# Mutating a minibinder against a bacterial acyl-CoA thioesterase

The target is a bacterial acyl-CoA thioesterase.

Target sequence: MSDSFVRDYAVRFGEIDHAGVMYYPKFFDRMHRAFEDFWAEALGRDYHQILDVEGIGFPLVDIHSSFKKPYRFGDTIRVTINVERMGSRSIAFRYRLGAPEEDGARAEATLIVSVIDMKTFTPRALPDDYRATLERYQLEAE

Starting binder: GIMPRMEFKPGNELDFDLQFFVYEEESTFDVRLNGELVHSKTYREKGMSELDVTVTLPRPKDTLIFEIDGQRLRIRLDLQ

Predicted starting complex, target first:
């Protein structure tokens, strides 16, 4: 059974539009924040260290996102990350945005990244410890 | 790769700040919305560059494609 990475985030006042809701594109900012937190918690590696020191980048090549329900001020956003697929130089992450007392998701997304060397901007393999970390979160094939 | 930052605005507008590397001495960054070219900019120097673009989403289901120098980002949005 694979693990899931889960983090709860408060909706902040500055993220609310004039109608009192946090609308769908703001969800991407939360997904990126959860992505950075994923590496810090699961691998023990700060994102700036990955990017600026180790020189490993994860540019997006595809985003497929579905949005069902917005959040309001005072809500808690529960972000769940799993790995849907892993290639030699690419990773498909599965995101679910829900709430602590809800079974369903308010938004779902698959984000596909390539793995690159930040000095040359060419494809590279994932280091072994990164790959081992991601394998713990890989969803089972159906 | 193309690195997007995006911010939703009122009226179904989406602001993008796109960061990317220009690999050729003359390159064109194309933005397509649902297959239609809606923005294009030519870069004449290699190196890190950026593009700010705003798009209006006409449907609940939209596809955006950003492309320069073989770097491609596809964003598919399904708004319910």
């Amino acid at each position: 059974m694979s693990d899931s990475f889960v983090r709860d985030y408060a909706v902040r006042f500055g993220e609310i539009d004039h109608a009192g809701v946090m609308y769908y594109p703001k969800f991407f900012d939360r997904m990126h924040r959860a992505f950075e937190d994923f590496w810090a918690e699961a691998l023990g590696r700060d994102y700036h260290q990955i990017l600026d020191v180790e020189g490993i980048g994860f540019p997006l090549v595809d985003i497929h996102s579905s949005f069902k329900k917005p959040y309001r001020f005072g809500d808690t956003i529960r972000v769940t990350i799993n790995v849907e697929r892993m290639g030699s130089r690419s990773i498909a992450f599965r995101y679910r945005l829900g709430a602590p007392e809800e079974d369903g998701a308010r938004a779902e997304a698959t984000l596909i990244v390539s793995v690159i060397d930040m000095k040359t901007f060419t494809p590279r393999a994932l280091p072994d410890d990164y790959r081992a970390t991601l394998e713990r979160y890989q969803l089972e094939a159906e | 790769g193309i690195m997007p930052r995006m911010e939703f605005k009122p009226g179904n507008e989406l602001d993008f700040d796109l960061q990317f590397f220009v690999y050729e001495e003359e390159s064109t960054f194309d933005v397509r919305l649902n297959g239609e070219l809606v923005h294009s900019k030519t870069y004449r120097e290699k190196g890190m560059s950026e593009l700010d673009v705003t798009v209006t989403l006409p449907r609940p289901k939209d596809t955006l494609i950003f492309e320069i120098d073989g770097q491609r980002l596809r964003i598919r949005l399904d708004l319910q």

All structures and outcomes here come from a prediction model rather than measurement, so real binding may differ.

## E7→D and L77→K

With E7→D and L77→K, the design is a far poorer predicted binder than the start. Binder E7 only grazes target P25, while L77 rests against target F28 and F67. The variant cannot be placed reliably. A charge among those rings is the likelier culprit, though the mutations are not separated.

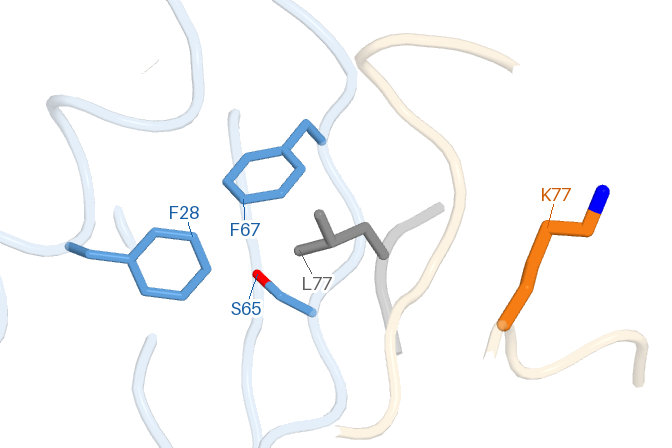
L77→K overlaid on the earlier pose, with the old side chain gray, the new one orange and target F28, S65 and F67 blue. These views use one predicted model apiece and draw its polar contacts as dashes; the description keeps to bonds found in a majority of the models.

## Q80→R

Q80→R leaves predicted affinity about the same, and the start remains the running best. The glutamine makes a backbone hydrogen bond with target F67 and lies against K68, whereas arginine just brushes F67. A new salt bridge from binder R5 to target D29 may offset the loss.

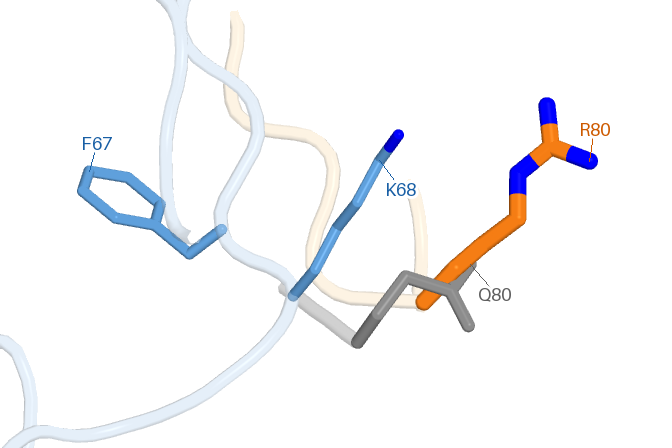
Q80→R beside target F67 and K68.

## L77→F

L77→F makes little difference to expected affinity and is not kept. The ring retains leucine's contact with target F28 and trades F67 for Y24, suggesting that this aromatic patch accepts either hydrophobic shape.

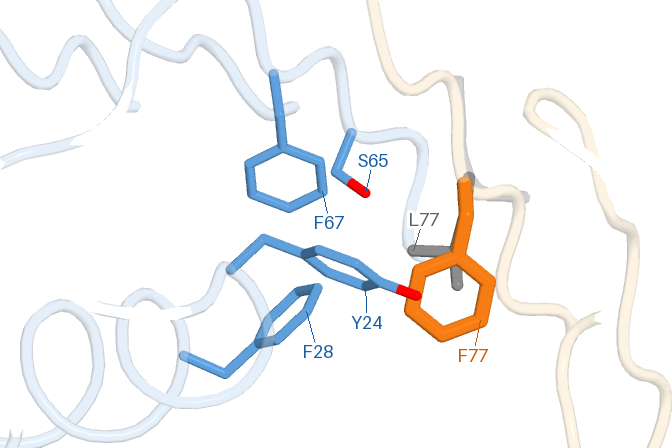
L77→F among target Y24, F28, S65 and F67.

## L77→N

L77→N is expected to reduce affinity. Asparagine reaches target Y24 but gives up F28 and F67. Taken with the lysine and phenylalanine variants, this suggests that the position needs a nonpolar side chain.

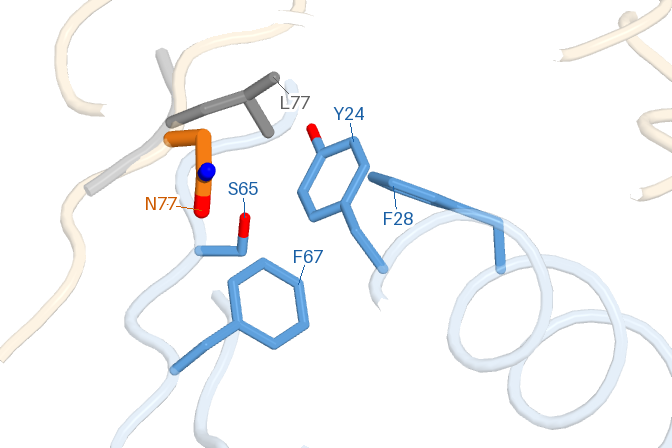
L77→N with target Y24, F28, S65 and F67.

## Y23→F

Predicted affinity increases with binder Y23→F, which becomes the running best. Both rings lie against target F121, but the tyrosine's hydrogen bond to that residue's backbone is gone. Perhaps the bond does not repay the cost of stripping water from the hydroxyl.

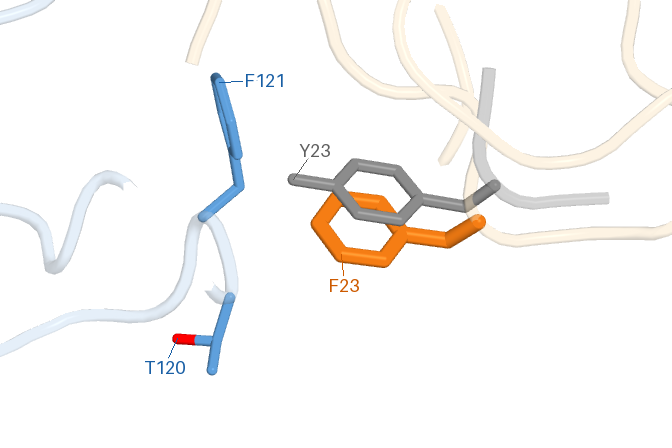
Y23→F next to target T120 and F121.

## M6→K and L57→E

The variant carrying M6→K and L57→E is much less likely to bind, by the model. In the running best, binder M6 touches target F28 and binder L57 touches target Y24; the variant has no dependable binding geometry. Both mutations bring charge to an aromatic surface, and either could be responsible.

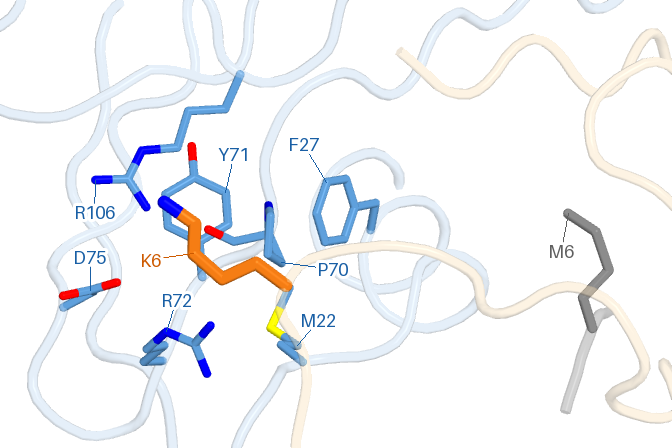
M6→K overlaid on the earlier pose, with target residues including M22, F27 and Y71.

## L14→V and H39→V

Together, L14→V and H39→V give a poorer predicted binder. The shorter valine at binder position 14 loses target P25, while position 39 has no lasting target contact before or after. The lost reach may matter, but so might an effect of V39 on the binder's fold.

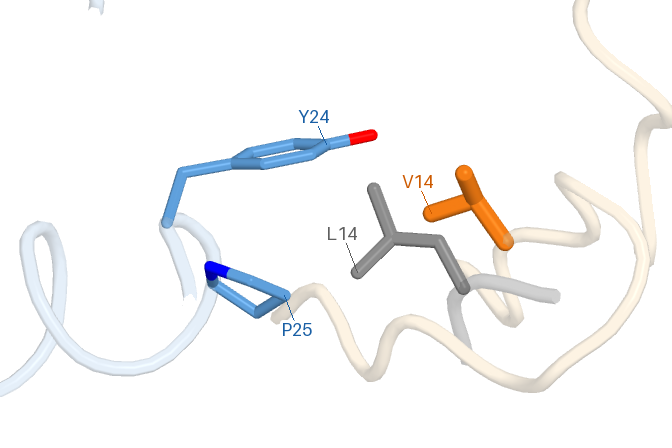
L14→V near target Y24 and P25.

## F23→W

Predicted affinity decreases with F23→W. Tryptophan still meets target F121, but elsewhere binder L14 loses target P25, and binder F8 exchanges target Y23 and K26 for Y24. The bulkier ring may change how the binder sits.

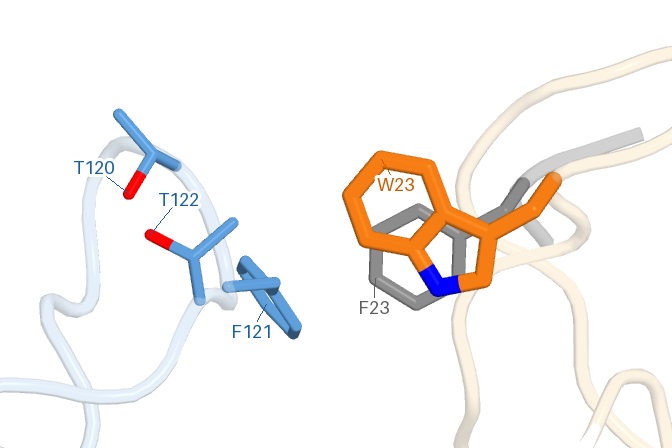
F23→W beside target T120, F121 and T122.

## G11→L and R76→H

Combining G11→L with R76→H is expected to reduce affinity sharply. Binder position 11 loses its backbone hydrogen bond to target Y23. Histidine at 76 preserves the backbone pairing with target I63 and S65 and the contact with H64, but not the salt bridge to D62. Losing either the charge or a flexible loop glycine could be costly.

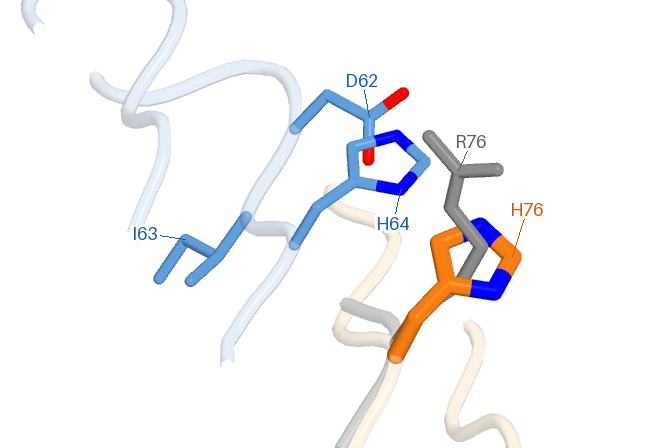
R76→H opposite target D62, I63 and H64.

## L57→Y and R74→S

L57→Y with R74→S makes a far poorer predicted binder. Tyrosine at 57 does not hold leucine's contact with target Y24. Serine at 74 still pairs with the backbone of target V61 and I63, but offers D62 a hydrogen bond in place of a salt bridge. Binder R76 loses its bridge too, which again hints that this aspartate wants a positive partner.

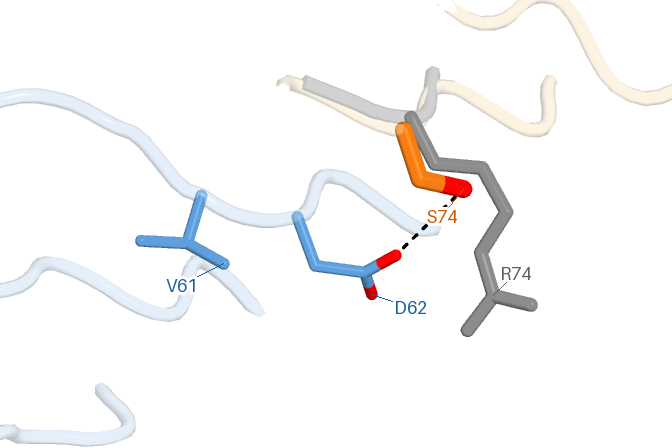
R74→S opposite target V61 and D62.

## M3→F and F21→Y

M3→F and F21→Y together are expected to enhance affinity, and both join F23 in the running best. Where methionine touches only target P59, binder F3 also reaches I116 and M118, and neighboring binder I2 gains a backbone hydrogen bond with target L60. Position 21 stays against target F121. The contacts point to the ring covering more hydrophobic surface, although this variant cannot apportion the credit.

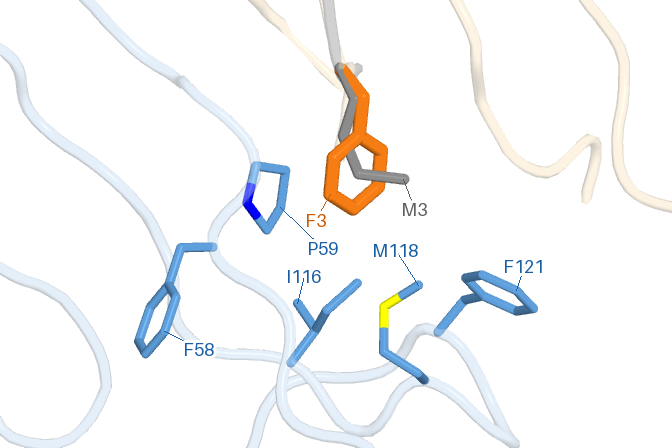
M3→F among target F58, P59, I116, M118 and F121.

## F3→I

Predicted affinity decreases steeply with F3→I. Isoleucine lets go of target P59, I116 and M118, and the bond between binder I2 and target L60 disappears. Hydrophobicity alone seems insufficient: a short, branched side chain probably cannot span this patch.

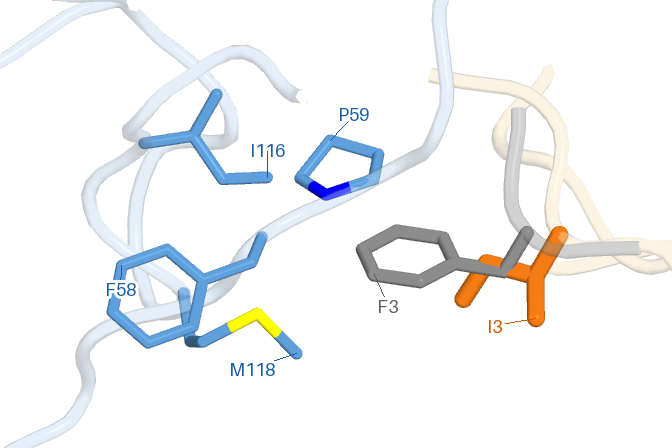
F3→I with target F58, P59, I116 and M118.

## R72→N and R74→F

By the model, binder mutations R72→N and R74→F make binding much less likely. Position 72 only skims the target in either form. Phenylalanine at 74 loses the salt bridge to target D62 and the backbone bond to V61, keeping the one to I63. The binder also shifts, its F3 leaving target P59 and I116 for F28, so R74 may help hold the paired strands in place.

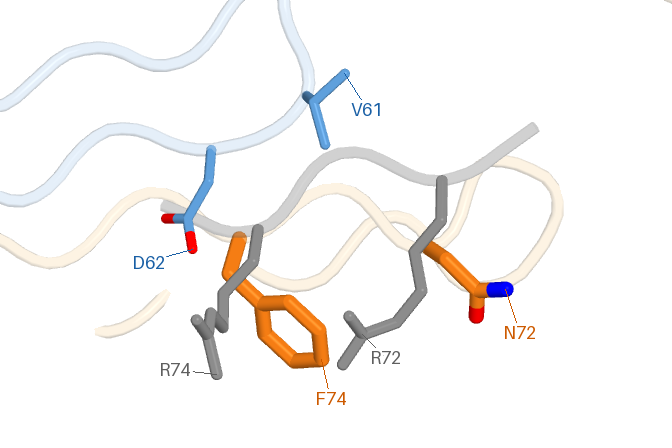
R74→F and R72→N near target V61 and D62.

## F3→R

F3→R yields a poorer predicted binder. Arginine keeps none of the ring's contacts with target P59, I116 and M118. Binder I2 loses its backbone bond, and binder Y21 and M48 leave target F121. Arginine has length, but its charged tip presumably suits this nonpolar patch badly.

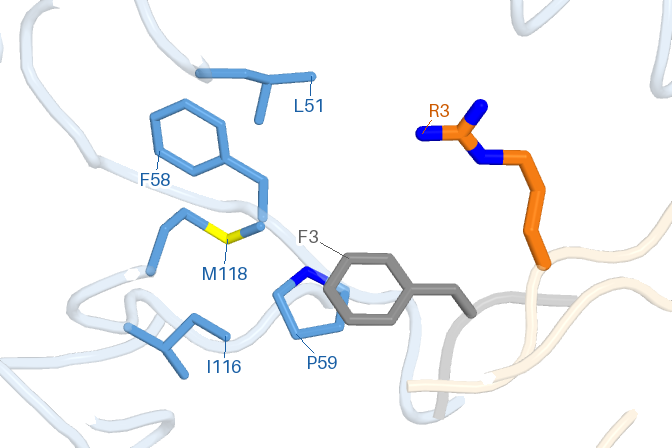
F3→R with target L51, F58, P59, I116 and M118.

## L79→R

L79→R gives a better predicted binder and is carried into the running best. Like leucine, arginine contacts target Y24 and F67, and binder L73 now also touches target D62. These contacts do little to explain the gain. Possibly arginine lies along the rings with its charge still exposed to water.

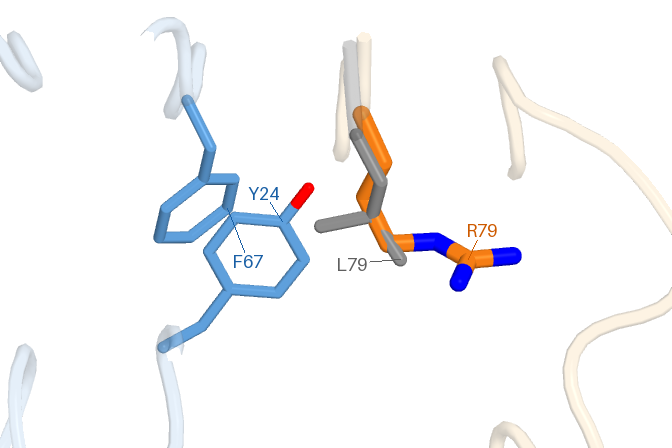
L79→R beside target Y24 and F67.

## M48→I and R76→K

With M48→I and R76→K, predicted affinity decreases. Position 48 remains against target F121. Lysine at 76 keeps the backbone pairing and the contact with target H64, yet loses the salt bridge to D62. Arginine's reach and forked tip may matter beyond its charge, though I48 could contribute to the loss.

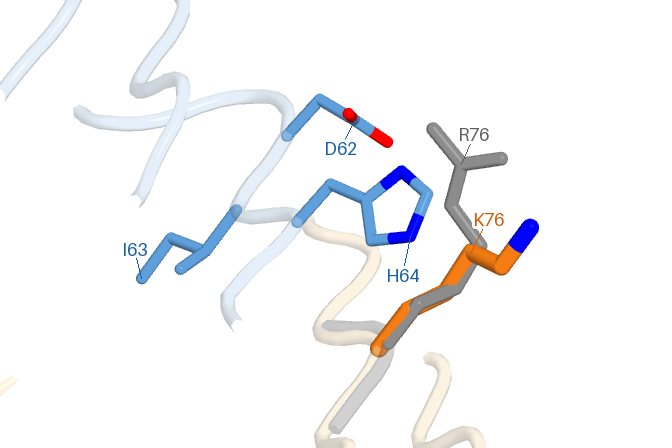
R76→K opposite target D62, I63 and H64.

## F8→K

F8→K is expected to reduce affinity. The phenylalanine nestles among target Y24, P25, F28 and F67, whereas lysine touches only target Y23 and P25. A flexible, charged chain is probably a weak substitute for a ring in this aromatic cluster.

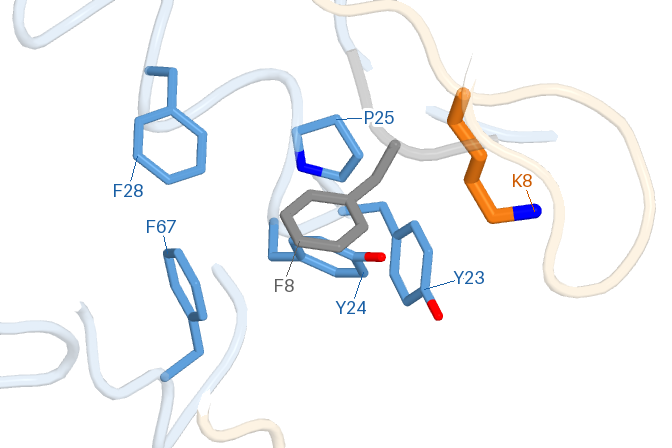
F8→K among target Y23, Y24, P25, F28 and F67.

## F3→I and Y21→V

Pairing F3→I with Y21→V produces a far poorer predicted binder. Valine at 21 still touches target F121, but isoleucine again abandons target P59, I116 and M118, and binder I2 loses its bond to target L60. Since F3→I was very damaging on its own, it may well account for this result.

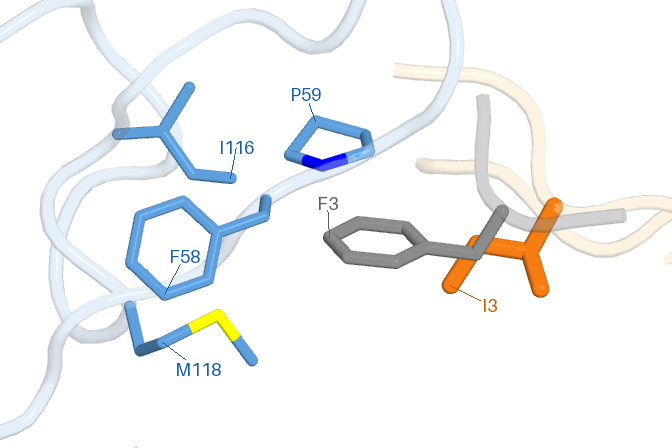
F3→I near target F58, P59, I116 and M118.

## The design with M3→F, F21→Y, Y23→F and L79→R

The overall best carries these four mutations. It is a far better predicted binder than the start, and its interface is modelled with confidence.

Final binder: GIFPRMEFKPGNELDFDLQFYVFEEESTFDVRLNGELVHSKTYREKGMSELDVTVTLPRPKDTLIFEIDGQRLRIRLDRQ

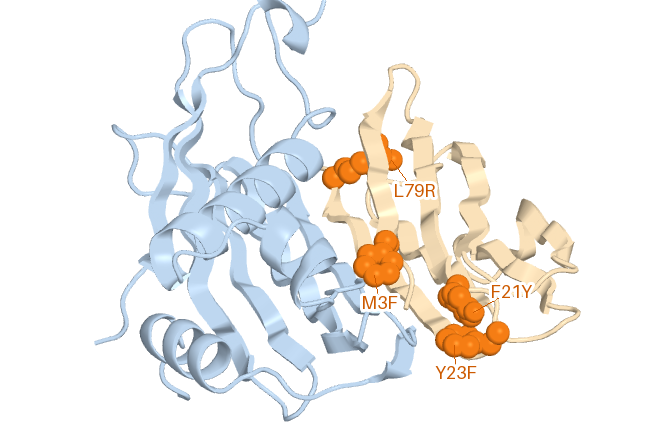
The whole final complex, with the target pale blue, the binder pale orange and side chains that differ from the start as orange spheres.

## What this target wants

The predictions favor a binder strand that pairs with the target's strand from V61 to F67, through the backbone of binder positions 74, 76, 78 and 80. Arginines at 74 and 76 add salt bridges to target D62. Every variant replacing either fares worse, though each also carries a second mutation.

For the target's aromatic cluster of Y24, F28 and F67, the model favors phenylalanine at binder position 8, leucine or phenylalanine at 77, arginine at 79 and probably a nonpolar residue at 6. Phenylalanine at binder position 3 covers target P59, I116 and M118. Binder Y21, F23 and M48 gather around target F121, with phenylalanine preferred to tyrosine or tryptophan at 23.

The predictions argue against isoleucine or arginine at 3, lysine at 8, polar side chains at 77, and changes that break the salt bridges to target D62.